An antibody at this site had to cover exposed aromatic and aliphatic side chains while satisfying the backbone polar groups and acidic residues among them. The target was an MbtH-like domain-containing protein, and the binder an antibody Fv. All structures and binding effects described here were inferred by computation, not observed.

Target sequence: MTSVFDRDDIQFQVVVNHEEQYSIWPDYKAIPNGWRAVGKSGLKKDCLAYIDEVWTDMRPLSLRQQMAEAAAQ

Starting Fv: VH: QVQLKQSGPGLVQPGGSLSITCTVSGFKFTLYHFHWVRQSPGKGLEWLGVIATLGIKNYNTPFTSRLSINKDNSKSQVFFKMNSLQSNDTAIYYCARSGAGSVGVLAYWGQGTLVTVSA VL: DIQMTQSPVILSVSPGERVSFSCRASQSVDKYLHWYQQRTNGSPRLLIKYASTLQSGIPSRFSGSGSGTDFTLSINSVESEDIADYYCQQTDDDPMTFGAGTKLELK

Numbering is sequential along each chain. Each design was compared with its parent, the best design up to that point.

In the starting model, heavy-chain CDR-H1 lay across target strand residues Q21 to S23 and reached I51, D52 and W55. CDR-H2 met a hydrophobic patch of target V15, W25, P32 and W35, while CDR-H3 and the light chain engaged the target's N-terminal segment.

## Design 1

Per the model, heavy-chain T30->D + light-chain M96->G probably lowered affinity sharply. No reliable pose emerged. T30, in CDR-H1, had nestled against target Q21 and W35 and hydrogen-bonded to the Y22 backbone, a setting likely to disfavor a carboxylate. M96 had no steady target contact, but glycine could have loosened CDR-L3.

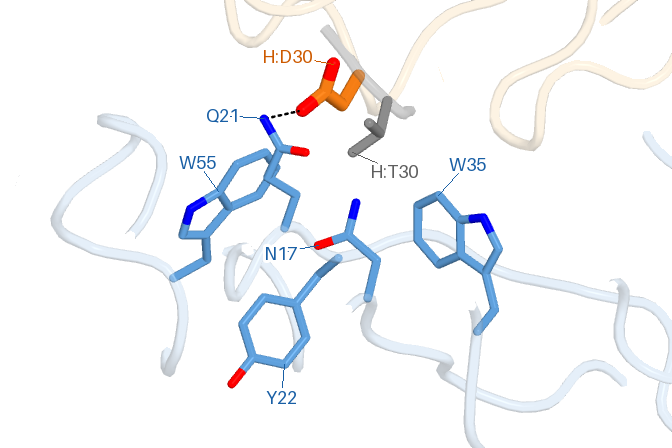
Heavy-chain T30->D near target Q21, Y22 and W35, with the old side chain gray, the new one orange and target residues blue. Here and below, any dashes link polar atoms that lie close in one sampled model; the text counts only contacts that most of the models share.

## Design 2

In the heavy-chain H33->L + light-chain D30->S variant, the predicted hold on the target was much weaker. The complex could not be modelled with confidence. Light-chain D30 had made no lasting contact, whereas H33 had rested against target F5, so losing its flat ring was a plausible cause.

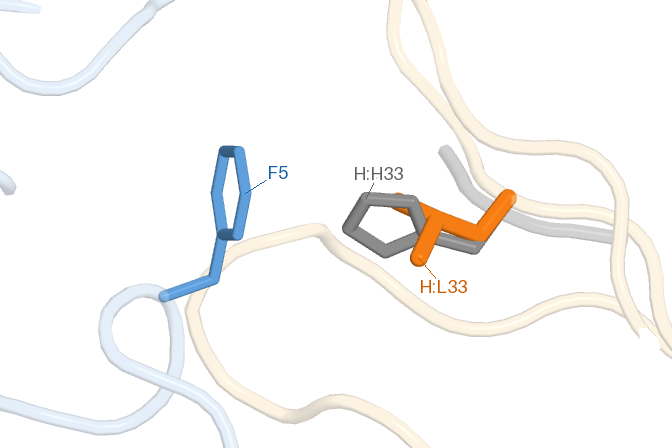
Heavy-chain H33->L beside target F5, with the variant laid onto the parent's pose.

## Design 3

Introducing heavy-chain H33->N + I56->F gave a large decline in predicted binding. N33 failed to keep the contact with target F5, and F56, in CDR-H2, lost that with target P32. Hydrogen bonds to target K44 and T2 also vanished, suggesting a wider disturbance.

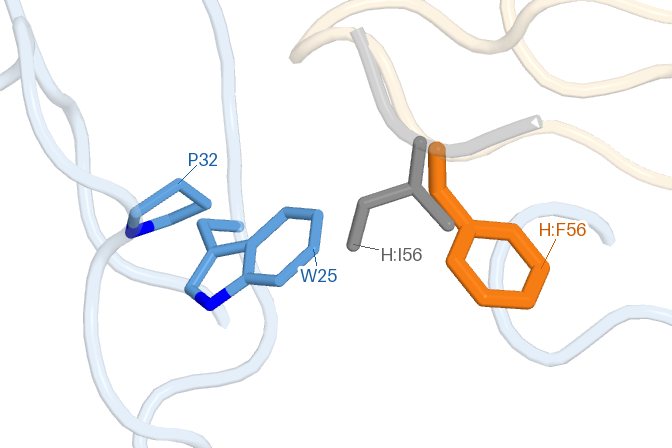
Heavy-chain I56->F near target W25 and P32.

## Design 4

The computed change in binding for heavy-chain L54->V + light-chain M96->V was a decrease. The shorter V54 still met target W25, P32 and W35 but no longer reached V15, probably underfilling the patch. V96 stayed clear of the target, and a new hydrogen bond from heavy-chain T53 to target S23 evidently did not compensate.

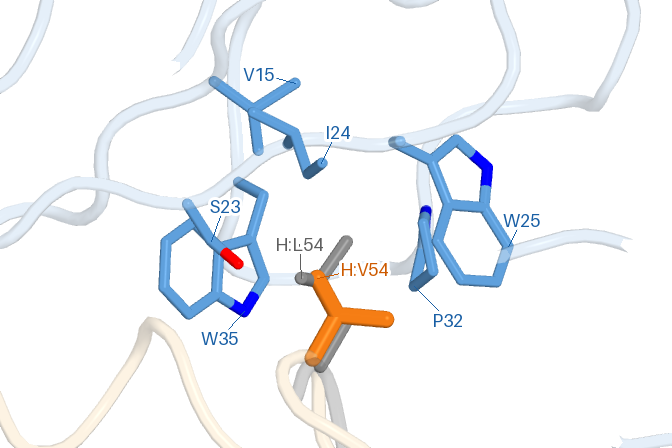
Heavy-chain L54->V among target V15, W25, P32 and W35.

## Design 5

Per the model, heavy-chain A52->M + G104->K probably raised affinity. Neither original residue had a steady contact. M52 extended from CDR-H2 to target F5, plausibly covering more of its ring, and K104 in CDR-H3 hydrogen-bonded to the target M1 backbone. Light-chain hydrogen bonds were rearranged, with gains at target M1 and T2 and a loss at D6. Both mutations were carried forward.

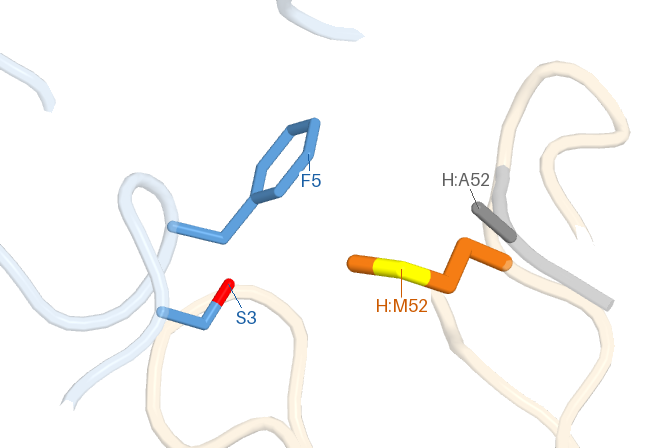
Heavy-chain A52->M near target S3 and F5.

## Design 6

With heavy-chain F29->L + light-chain Y32->L, the modelled hold on the target was weaker. Leucine could not reproduce Y32's hydrogen bond to target T2. Position 29 only grazed the target before and after, so any cost there may have come from reshaping CDR-H1.

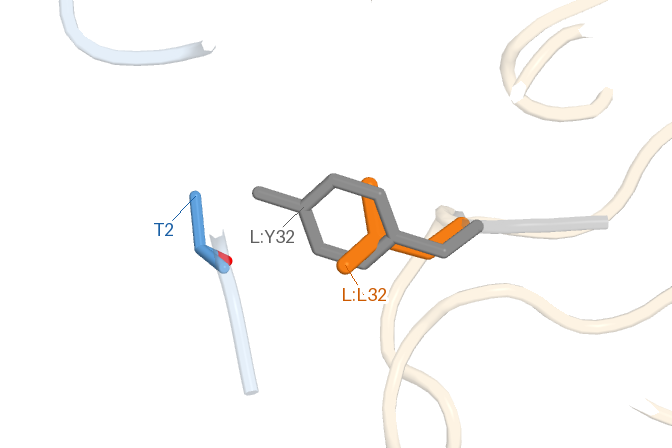
Light-chain Y32->L beside target T2.

## Design 7

Introducing heavy-chain A100->L + light-chain T91->S improved predicted binding. In CDR-H3, A100 had touched target L48, whereas L100 lay against target F5 and I24. S91 gave up a marginal contact with target M1. The added nonpolar burial may have outweighed the loss of the heavy-chain K28 salt bridge to target D52 and of hydrogen bonds to target K44 and T2. This design became the parent.

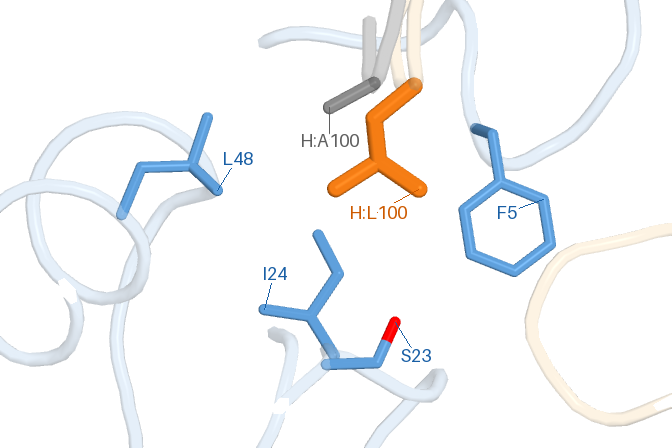
Heavy-chain A100->L among target F5, I24 and L48.

## Design 8

For heavy-chain F27->L + L31->V, computed binding decreased. L31 had spanned target I51 and W55, but valine reached only I51, suggesting that length mattered here. Position 27 merely brushed target M58 with either side chain.

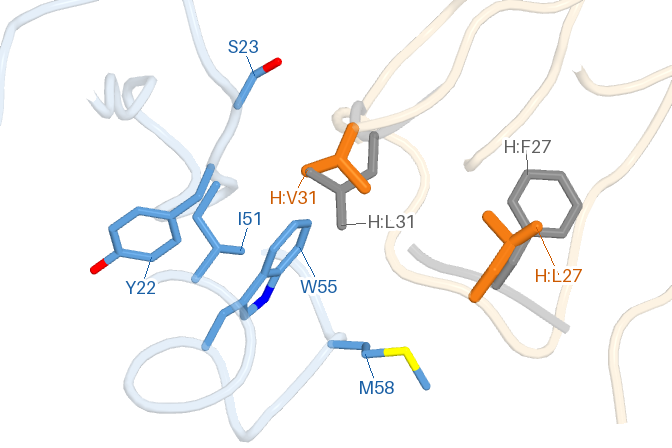
Heavy-chain F27->L + L31->V near target I51, W55 and M58.

## Design 9

Per the model, heavy-chain H33->F + T53->N probably boosted affinity. F33 kept the contact with target F5, offering a less polar ring. N53 preserved threonine's contacts with target F5 and S23 and added a hydrogen bond to the I24 backbone, which suited its longer amide side chain. The salt bridge from heavy-chain K28 to target D52 also returned. Both mutations were retained, their separate contributions unresolved.

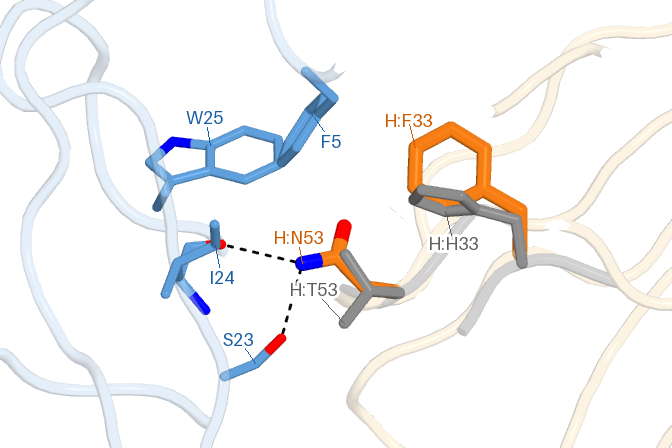
Heavy-chain H33->F + T53->N near target F5, S23 and I24.

## Design 10

In the heavy-chain K28->M + L54->W variant, the predicted hold was far weaker. M28 kept nonpolar contact with target W55 and M58 but forfeited the D52 salt bridge and a hydrogen bond to the W55 backbone. W54 reached further, to target F5 and I24, yet heavy-chain M52 lost F5 and N53 lost its bond to I24. The indole may have displaced its neighbors.

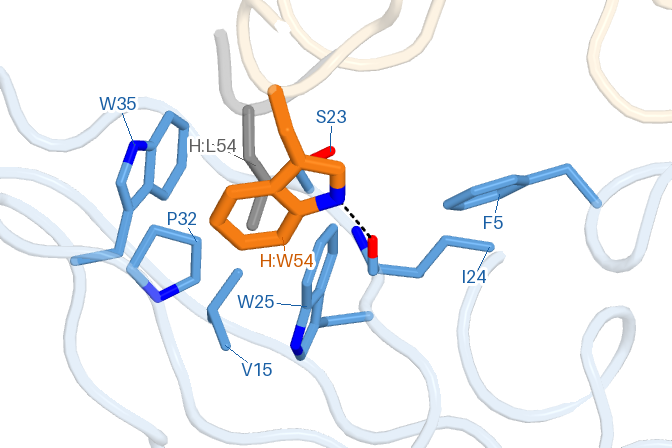
Heavy-chain L54->W among target F5, V15, I24, W25, P32 and W35.

## Design 11

Introducing heavy-chain T30->S + F33->L produced a steep decline in predicted binding. S30 kept the hydrogen bonds to target Y22 and S23 but, lacking threonine's methyl group, lost the packing against Q21 and W35. L33 no longer engaged target F5. Either loss could have been responsible.

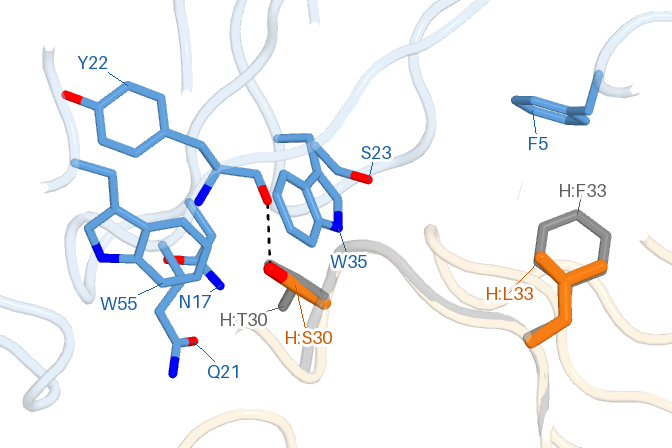
Heavy-chain T30->S + F33->L near target F5, Q21, Y22 and W35.

## Design 12

The computed change for heavy-chain T30->F + light-chain Y50->R was a large decrease in binding. F30 still met target Q21 and W35 but had no hydroxyl for the Y22 backbone, and nearby contacts with target I51 and P32 disappeared. R50, in CDR-L2, formed no salt bridge with target D6, which tyrosine had skimmed.

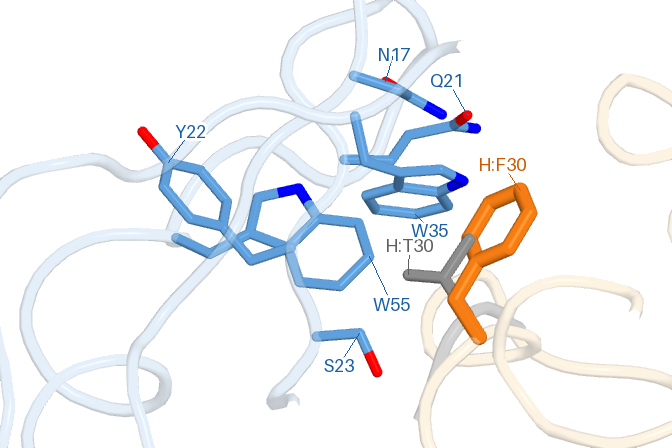
Heavy-chain T30->F near target Q21, Y22 and W35.

## Design 13

Per the model, heavy-chain T30->D + I56->R probably reduced affinity greatly. As with the earlier aspartate at position 30, no dependable pose was found. T30 had occupied a snug site by target Y22 and W35, and I56 had leaned on target W25 and P32, so both charges would have faced poorly suited surroundings.

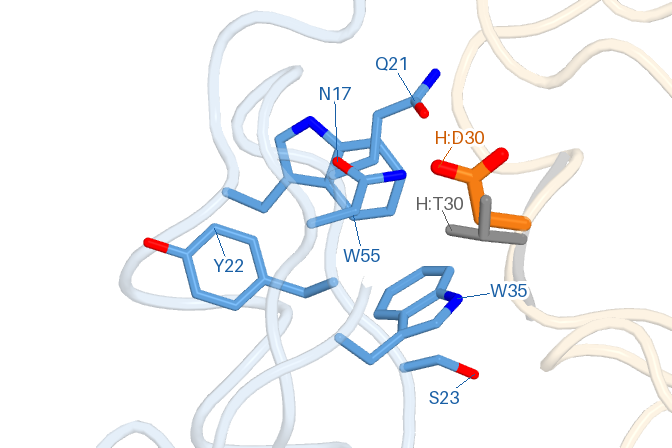
Heavy-chain T30->D near target Q21, Y22 and W35, with the variant laid onto the parent's pose.

## Design 14

With heavy-chain L100->M + S102->Y, the predicted hold was much weaker. The pose was too uncertain to assign contacts. In the parent, L100 had met target F5 and I24, and the S102 backbone had bonded to target D6. Tyrosine may have crowded the loop, although methionine could also have contributed.

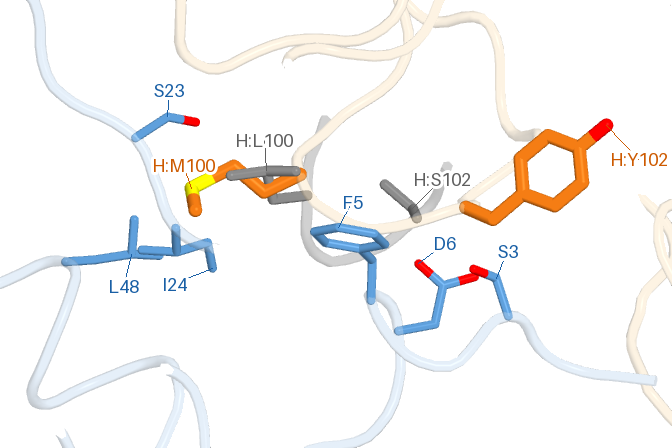
Heavy-chain L100->M + S102->Y near target F5, D6 and I24, with the variant laid onto the parent's pose.

## Design 15

Introducing heavy-chain S102->A + light-chain D93->N caused no appreciable shift in predicted binding. The hydrogen bond from position 102 to target D6 used the backbone and so survived without the hydroxyl. N93, like aspartate, only grazed target M1. The parent was kept.

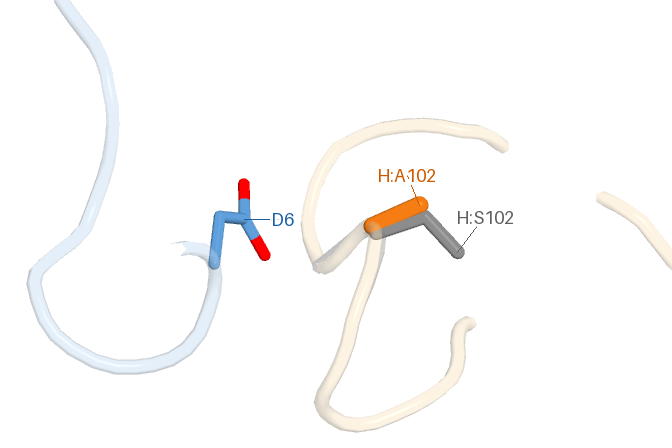
Heavy-chain S102->A beside target D6.

## Design 16

For heavy-chain I56->T + light-chain Y32->W, computed binding was essentially unchanged. T56 gave up most of the contact with target W25 and P32, and W32 lost tyrosine's bond to target T2. Heavy-chain L100 shifted from target F5 and I24 to L48. The contacts did not explain why these losses were tolerated, and neither mutation was kept.

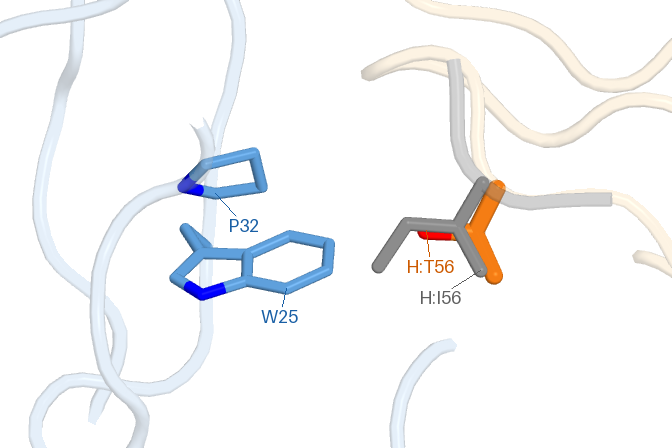
Heavy-chain I56->T near target W25 and P32.

## Design 17

Per the model, heavy-chain M52->L + light-chain D93->I probably left affinity about the same. L52 traded target F5 and W25 for T2, suggesting some latitude at this position, while I93 lost a faint contact with target M1. The parent stood.

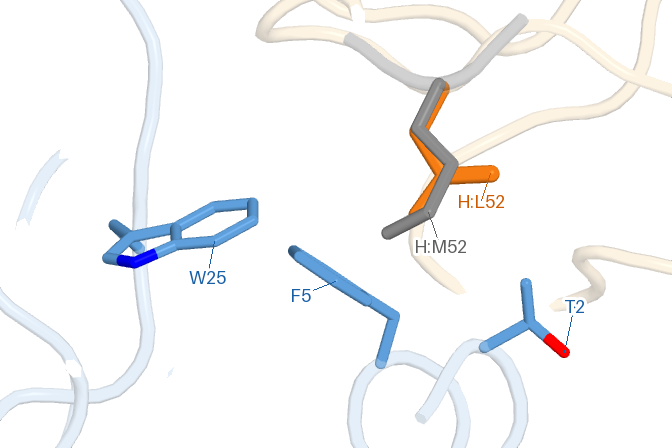
Heavy-chain M52->L near target T2, F5 and W25.

## Design 18

In the heavy-chain L100->I + light-chain S91->G variant, the predicted hold was practically unchanged. I100 still covered target F5 and I24, with packing against K44 replacing a backbone hydrogen bond, so either branched isomer appeared to fit. Position 91 remained out of contact. Neither mutation was adopted.

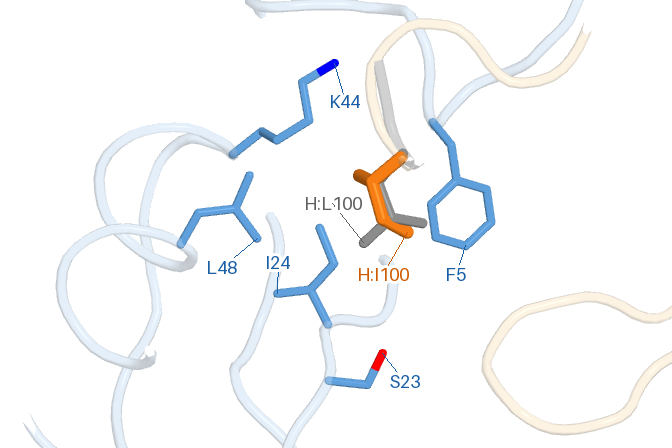
Heavy-chain L100->I among target F5, I24 and K44.

## The resulting binder

Design 9 was the best overall, with a confidently modelled interface and far better predicted binding than the starting Fv. It carried heavy-chain H33->F + A52->M + T53->N + A100->L + G104->K and light-chain T91->S. Neither K104 nor S91 made a steady target contact in that model.

Final Fv: VH: QVQLKQSGPGLVQPGGSLSITCTVSGFKFTLYFFHWVRQSPGKGLEWLGVIMNLGIKNYNTPFTSRLSINKDNSKSQVFFKMNSLQSNDTAIYYCARSGLGSVKVLAYWGQGTLVTVSA VL: DIQMTQSPVILSVSPGERVSFSCRASQSVDKYLHWYQQRTNGSPRLLIKYASTLQSGIPSRFSGSGSGTDFTLSINSVESEDIADYYCQQSDDDPMTFGAGTKLELK

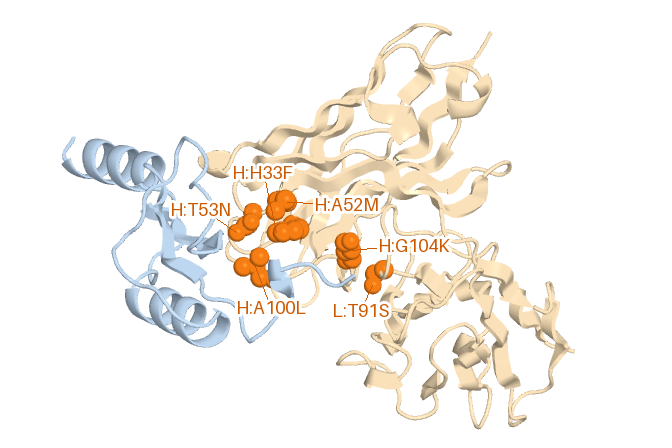
The final complex, with the target pale blue, the binder pale orange and side chains that differ from the start as orange spheres.

Because mutations came in pairs, preferences at single positions remain inferences. The predictions favored surrounding target F5 with nonpolar heavy-chain side chains: an aromatic ring at 33, methionine or leucine at 52, and leucine or isoleucine at 100. Along the target strand they favored heavy-chain T30, which combined a hydroxyl for the Y22 backbone with a methyl for packing, and N53, which bonded to S23 and the I24 backbone. Leucine suited heavy-chain 54, in the patch around target V15 and W35, and 31, against target I51. Heavy-chain K28 supplied a countercharge for target D52.

The predictions disfavored designs that replaced heavy-chain T30, removed the ring at 33 or the charge at 28, shortened 31 or 54, or placed bulky residues at 54, 56 or 102. Light-chain 91 and 93, at the edge of the interface, tolerated the changes tried.